A methionine, its flexible nonpolar side chain projecting from a helix, was the most distinctive residue of the site on the target, an archaeal GTP-binding protein. The binder was a 70-residue minibinder that met this site with two helices. No binding was measured here; every structure and every effect is a prediction.

Target sequence: MTNVGLLGDVSVGKTSILRLFVRYLNKGDIENVEGGRKCTVVKTDFSGEATIPGGDKENKLNEKETKTIHPNRLVFREDDTNKAHTIFAPGGDRKRAVVKMGIITISRIATQVIAVFSCDRELDEQFEFFNDVRFFPDKIYVAINKIDLLEGDRDGKLDEMQEKINKFFEKRKIGINEYFYTCGETIDNFEEVEKFNNHVAEMILKITTTH

Starting binder: QKPLTDIQLNDLEVLRVAIGLARDYLYKLRSEYLYLKPKGDKSDPVIMYEETQAFYADKKDQFERIKNNQ

Folding the sequences together gives this model.
Amino acid sequence: MTNVGLLGDVSVGKTSILRLFVRYLNKGDIENVEGGRKCTVVKTDFSGEATIPGGDKENKLNEKETKTIHPNRLVFREDDTNKAHTIFAPGGDRKRAVVKMGIITISRIATQVIAVFSCDRELDEQFEFFNDVRFFPDKIYVAINKIDLLEGDRDGKLDEMQEKINKFFEKRKIGINEYFYTCGETIDNFEEVEKFNNHVAEMILKITTTH
Amino acid sequence: QKPLTDIQLNDLEVLRVAIGLARDYLYKLRSEYLYLKPKGDKSDPVIMYEETQAFYADKKDQFERIKNNQ
């Protein structure tokens, strides 16, 4: 049994990453990515999402995805090995007691951690989430998400982000096994959307491998 | 009674950790809550305590259901 924690600040795209992976499992697309293998969804739980009232009723559903108050959860099983894996995506709003307890619970039970950062926000704000998380494996994985929002010199911007992230975790004596570049959304106006959607599935499959 | 599955055993461990954390947090917040609640206070310490209390009760209930293989 492998427990994976998707940890990151509010709105970095943790829920979208998890929902996209569930879609890959349900549609069989999971076999078509690098390291793909037959897997079965055992359980999903997205019941912890909350909606913040807006002034516009027509936008209610969009606001629903911005706040997670109980950890979202996927349990899936590899068909060949019968090994089960659980992916937890807790909320990022550490002001809420239930969100904070979910973050801490998952950090204690997770044998693998994916630290998720987004391209559309200053890293200093996103680092604050991790300052309150005290339980890490010796080595973690990092996803730089929302790749579709990077404009201009993408490679240079990613190098700069990785340098800052490396320094942040090095100070905490936490190693980084690998970086992944992801997009958790099916966006019509992003030419490379399939590539970076596949990276989400490939990332999770690689991390749940029993090497 | 039937043996618990690997997923059920993992769920019990996750719930055990969550229950322990919630209990510790309730102890931390208790004095402030007991002071503020009778005064009709609805600030963050009161809300946090009541949310944690509900979380604790819910996770204990889930734990007992799985432990009893229900």

That methionine, target M101, lay against T52 and F55 of the binder's second helix. Along the first helix, binder I7 and V14 rested on the target's strands, while V17, L21 and Y25 followed its helical surface. Binder D6, D11 and E51 paired with positively charged target side chains. Each mutant was made from the best design so far and compared with it.

The swap of N to F at position 10, in the first helix, was predicted to be highly unfavorable for binding. Binder N10 had rested against target M1 and hydrogen-bonded to target N3, whereas the mutant could not be placed reliably on the target. Phenylalanine cannot replace an amide's hydrogen bond, and its ring may also have been too large. N10 stayed.

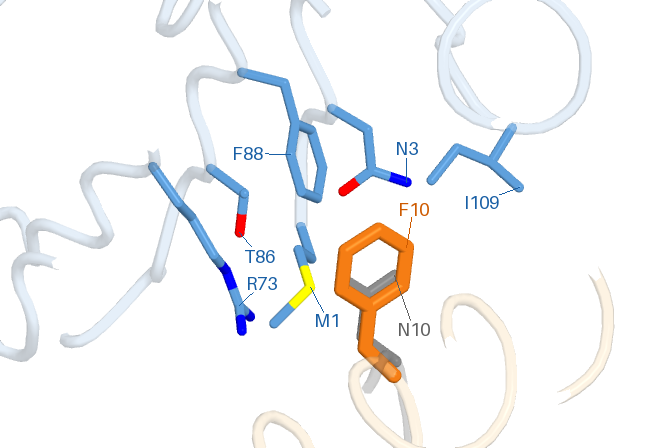
N to F at position 10, with the old side chain in gray, the new in orange, and target residues including M1, N3 and F88 in blue. Throughout, dashed lines are the polar contacts of just the one model drawn; the description keeps to bonds found in a majority of the models.

Consider M to Y at position 48, in the second helix. Predicted affinity was neither appreciably raised nor lowered. Methionine had only grazed target A97; tyrosine packed against it and hydrogen-bonded to the backbone of target K95. These added contacts brought no evident benefit, and the swap was dropped.

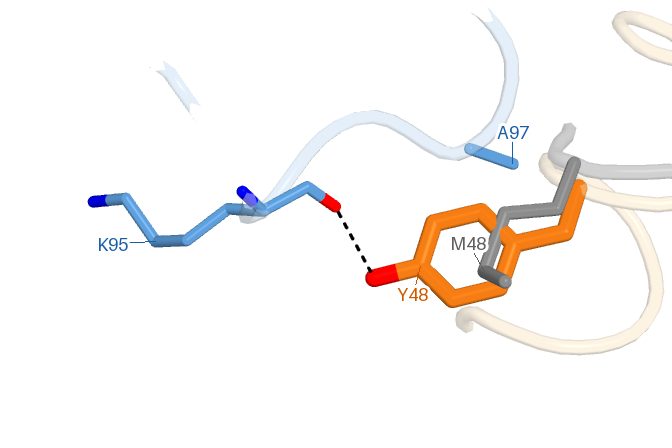
M to Y at position 48, beside target K95 and A97.

The mutant combining N to Y at position 10, M to V at position 48 and E to Q at position 51 showed far poorer predicted binding. No dependable pose emerged. It removed the charge that had paired with target R96 and again put a ring at position 10. The ring alone might have sufficed, but the effects could not be separated, and none of the swaps was kept.

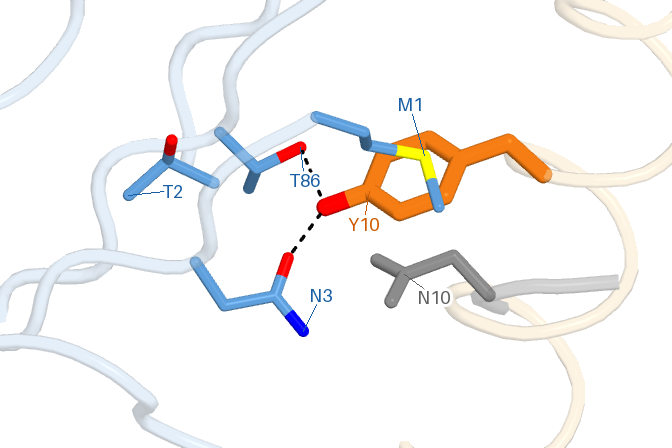
N to Y at position 10, near target M1, T2, N3 and T86.

Taken together, N to Y at position 10, V to A at position 17 and M to Q at position 48 seemed to hurt modelled binding severely. Again the binder had no reliable placement, and the mutant was discarded. Alanine offered less surface where valine had met target T105, R108 and I109, although the recurring suspect was the aromatic residue at position 10.

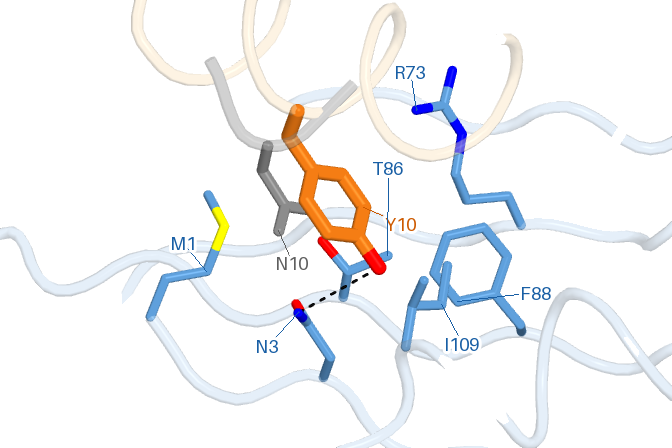
N to Y at position 10, among target M1, N3, R73 and F88.

What A to L at position 18 did to predicted binding was essentially nothing. Alanine had brushed target T105, and leucine settled against both T105 and M101. Contacts shifted elsewhere: binder Y25 reached target M101, for example, while binder T52 left it and binder D6 lost target R77. Gains and losses may have cancelled, and A18 remained.

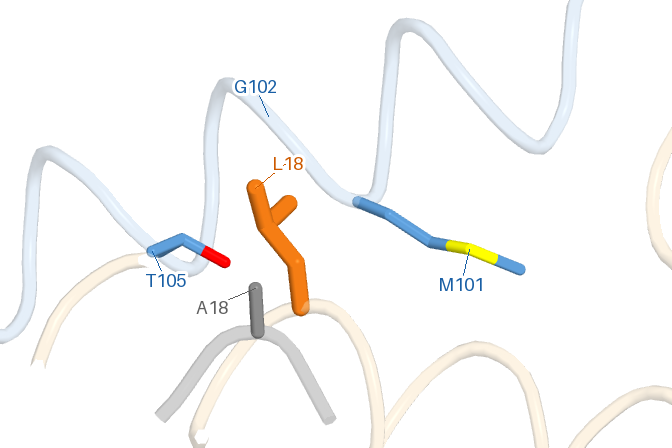
A to L at position 18, facing target M101, G102 and T105.

The swap of V to F at position 17 was computed to be about neutral for binding. The ring kept target T105 and R108 and traded I109 for I104, while binder V14 lost target F88 and binder L21 lost target T105. The position apparently tolerated nonpolar bulk without profiting from it, so valine stayed.

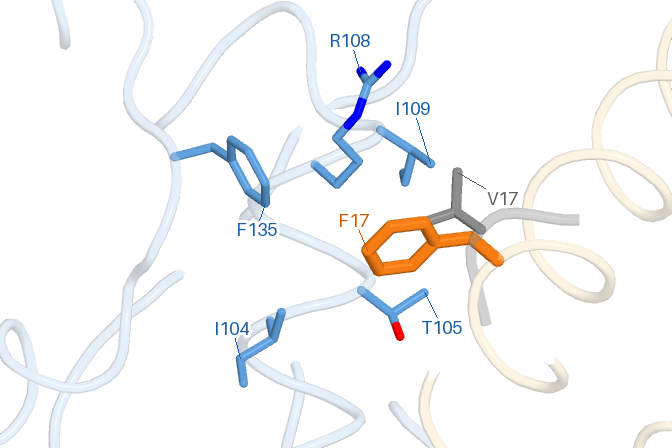
V to F at position 17, with target I104, T105, R108 and I109.

Consider next L to V at position 21. Predicted affinity was raised. Leucine had lain on target I104 and T105; valine lay on M101 and I104. One turn along the helix, binder Y25 gained packing against target K100, M101 and I104, suggesting that the shorter side chain let its neighbor settle closer. This mutant became the best design so far.

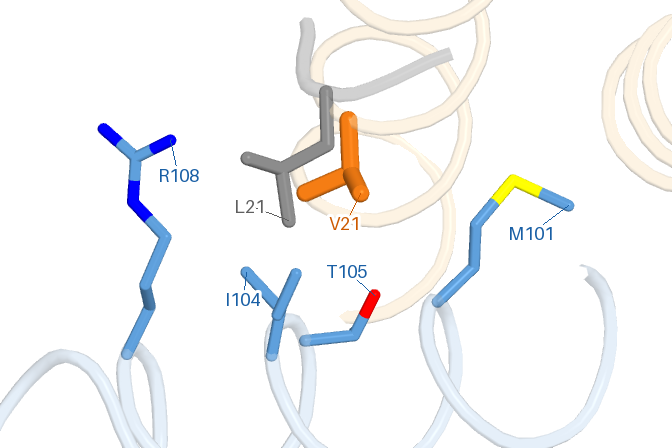
L to V at position 21, with target M101, I104, T105 and R108.

The mutant carrying D to E at position 11, V to S at position 17 and E to L at position 51 showed much poorer computed binding. Binder E11 preserved the salt bridges to target K43 and R73, but serine only skimmed target T105 and I109, and leucine gave up the pairing with target R96. The binder shifted: its D44 picked up R96, while its D6 lost target R77 and its I7 lost target V42 and V75. No single swap could be blamed, and all were dropped.

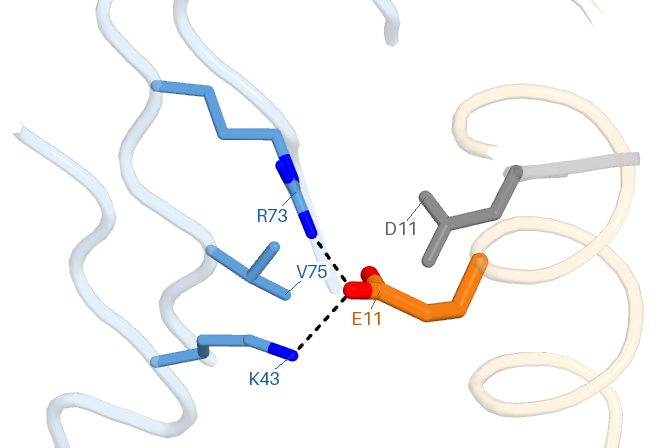
D to E at position 11, near target K43, R73 and V75.

As a group, V to I at position 17, V to L at position 21 and L to K at position 34 seemed to hurt predicted binding. Position 17 lost target I109, and position 34 made no lasting target contact either way. Leucine at 21 regained target T105, but binder Y25 lost target K100 and I104. Undoing the earlier gain was a plausible cause, though not isolated here. The best design so far stood.

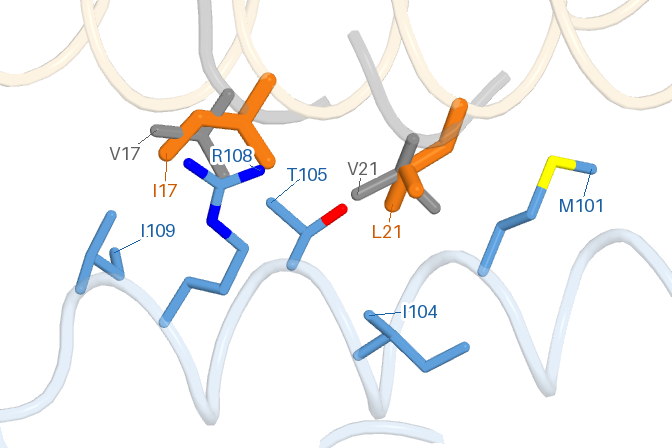
V to L at position 21 and V to I at position 17, along target M101, I104, T105, R108 and I109.

Swapping D to E at position 24 did essentially nothing to expected binding. Aspartate had no stable partner on the target, whereas the longer glutamate formed a salt bridge with target R134. Binder K28 also came near that arginine, so repulsion may have offset the attraction. The swap was not kept.

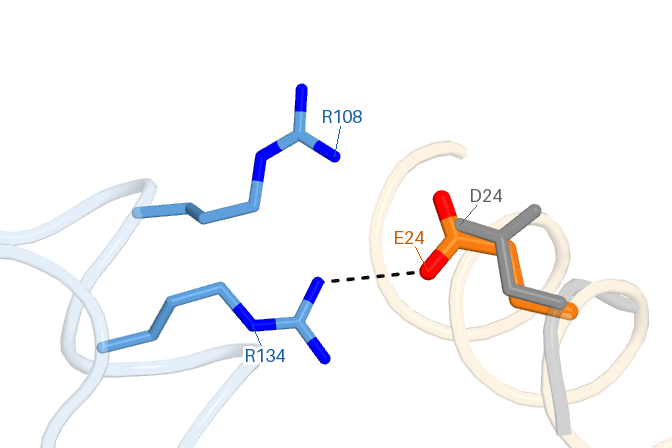
D to E at position 24, with target R108 and R134.

The combination of D to P at position 6, N to W at position 10 and Q to I at position 62 was predicted to be very unfavorable for binding. It gave no trustworthy pose and was discarded. Proline could not keep the salt bridge to target R77, and tryptophan replaced the small amide beside target N3 with still more aromatic bulk. Either could have mattered; binder Q62 had made no persistent target contact.

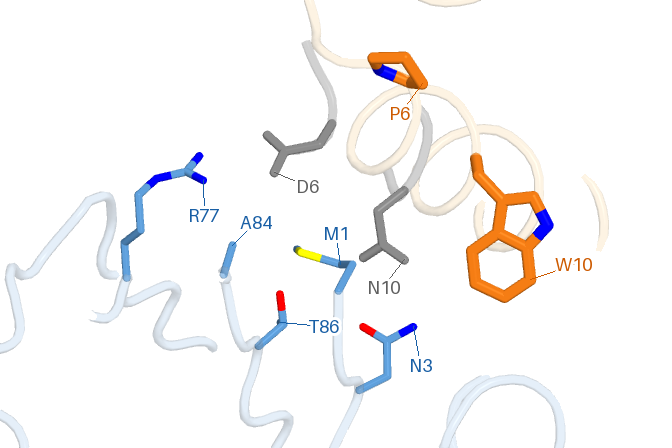
N to W at position 10 and D to P at position 6, laid onto the earlier design's pose near target M1, N3 and R77.

Consider V to Q at position 21, F to M at position 55 and K to S at position 59. Modelled affinity was greatly lowered. Glutamine kept target I104 but lost M101, methionine still met target V98 and M101, and position 59 still only grazed target H70. Although binder D58 gained a hydrogen bond to H70, binder Y25 lost target K100 and I104, and binder D11 lost target K43. Poorer nonpolar packing may explain the joint result, and no swap was retained.

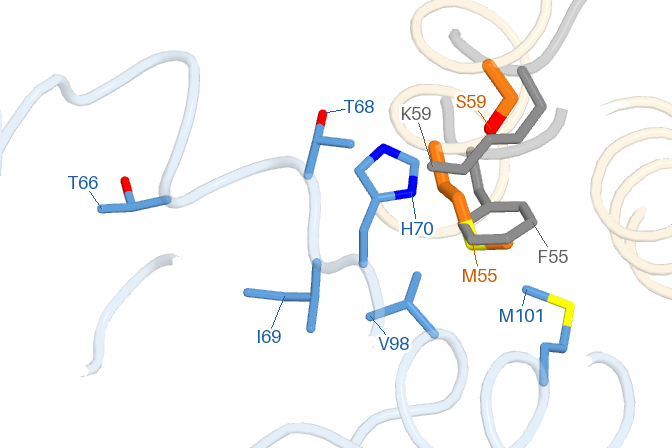
F to M at position 55 and K to S at position 59, near target H70, V98 and M101.

The mutant with E to Y at position 13, M to D at position 48 and T to S at position 52 showed better predicted binding. Glutamate had lacked a steady target partner, but tyrosine packed against target I109. Positions 48 and 52 kept their respective contacts with target A97 and M101. The new aromatic packing may have helped, as may an acid near target K95 and R96, but the credit belonged to the set. It became the best design so far.

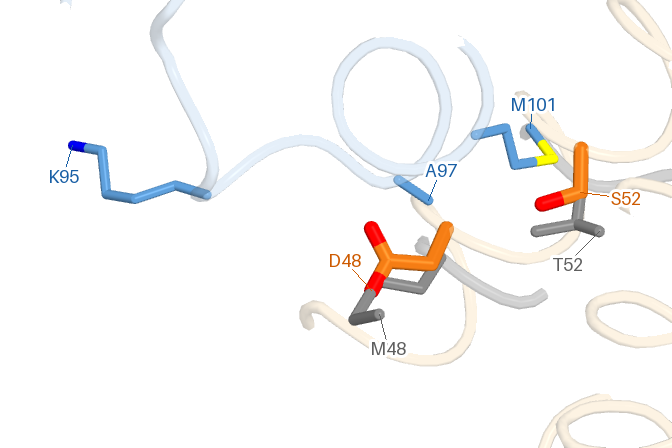
T to S at position 52 and M to D at position 48, with target K95, A97 and M101.

On its own, V to D at position 17 seemed to hurt computed binding. Aspartate kept the contacts with target T105, R108 and I109 and even added a salt bridge to R108. Stripping water from a carboxylate in this partly nonpolar spot probably cost more than the pairing returned. Valine stayed.

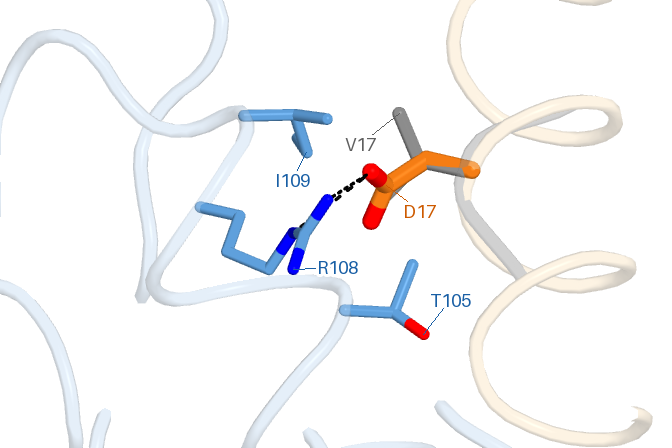
V to D at position 17, against target T105, R108 and I109.

What D to N at position 6, N to F at position 10 and D to N at position 48 did to predicted binding was reduce it sharply. No credible pose was found. The amides removed charge beside target R77 and A97, but phenylalanine at position 10 had already caused a similar collapse alone and was the likeliest cause. The mutant was set aside.

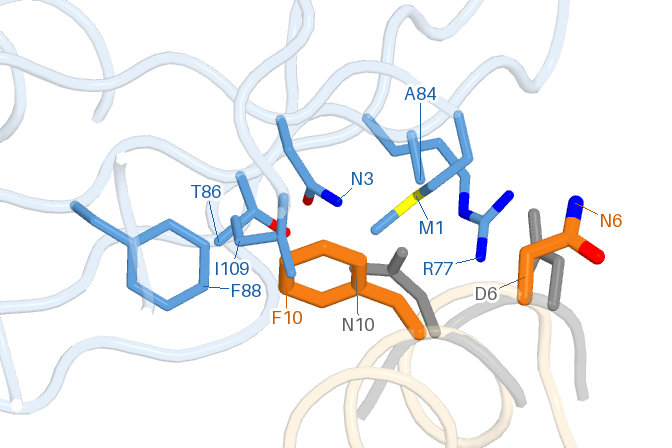
N to F at position 10 and D to N at position 6, laid onto the earlier design's pose near target M1, N3, R77 and F88.

The best design overall carried L to V at position 21, E to Y at position 13, M to D at position 48 and T to S at position 52. It was predicted to bind far better than the starting binder, with a confidently modelled interface.

Final binder: QKPLTDIQLNDLYVLRVAIGVARDYLYKLRSEYLYLKPKGDKSDPVIDYEESQAFYADKKDQFERIKNNQ

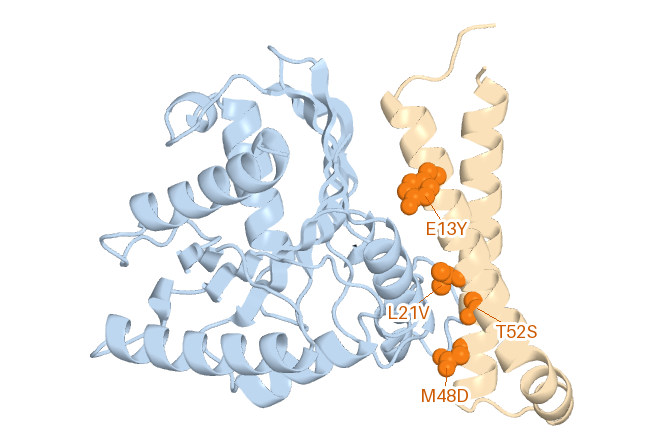
The final complex, with the target in pale blue, the binder in pale orange and side chains that differ from the start as orange spheres.

The predictions favored a nonpolar binder face flanked by acids. In the first helix, I7 and V14 covered the target's strands, Y13 and V17 met target I109, and a compact V21 accompanied Y25 onto target M101 and I104. In the second, D48, S52 and F55 covered target A97, V98 and M101. Binder D6 paired with target R77, D11 with target K43 and R73, and E51 with target R96, although none of these acids was tested alone.

The models also favored the small amide of binder N10 beside target N3, since every mutant with a ring there lost its reliable pose. Other things to avoid were an acid at position 17 and the longer leucine at position 21. Extra bulk at 17, 18 or 48, or an added salt bridge from 24, brought no clear predicted gain.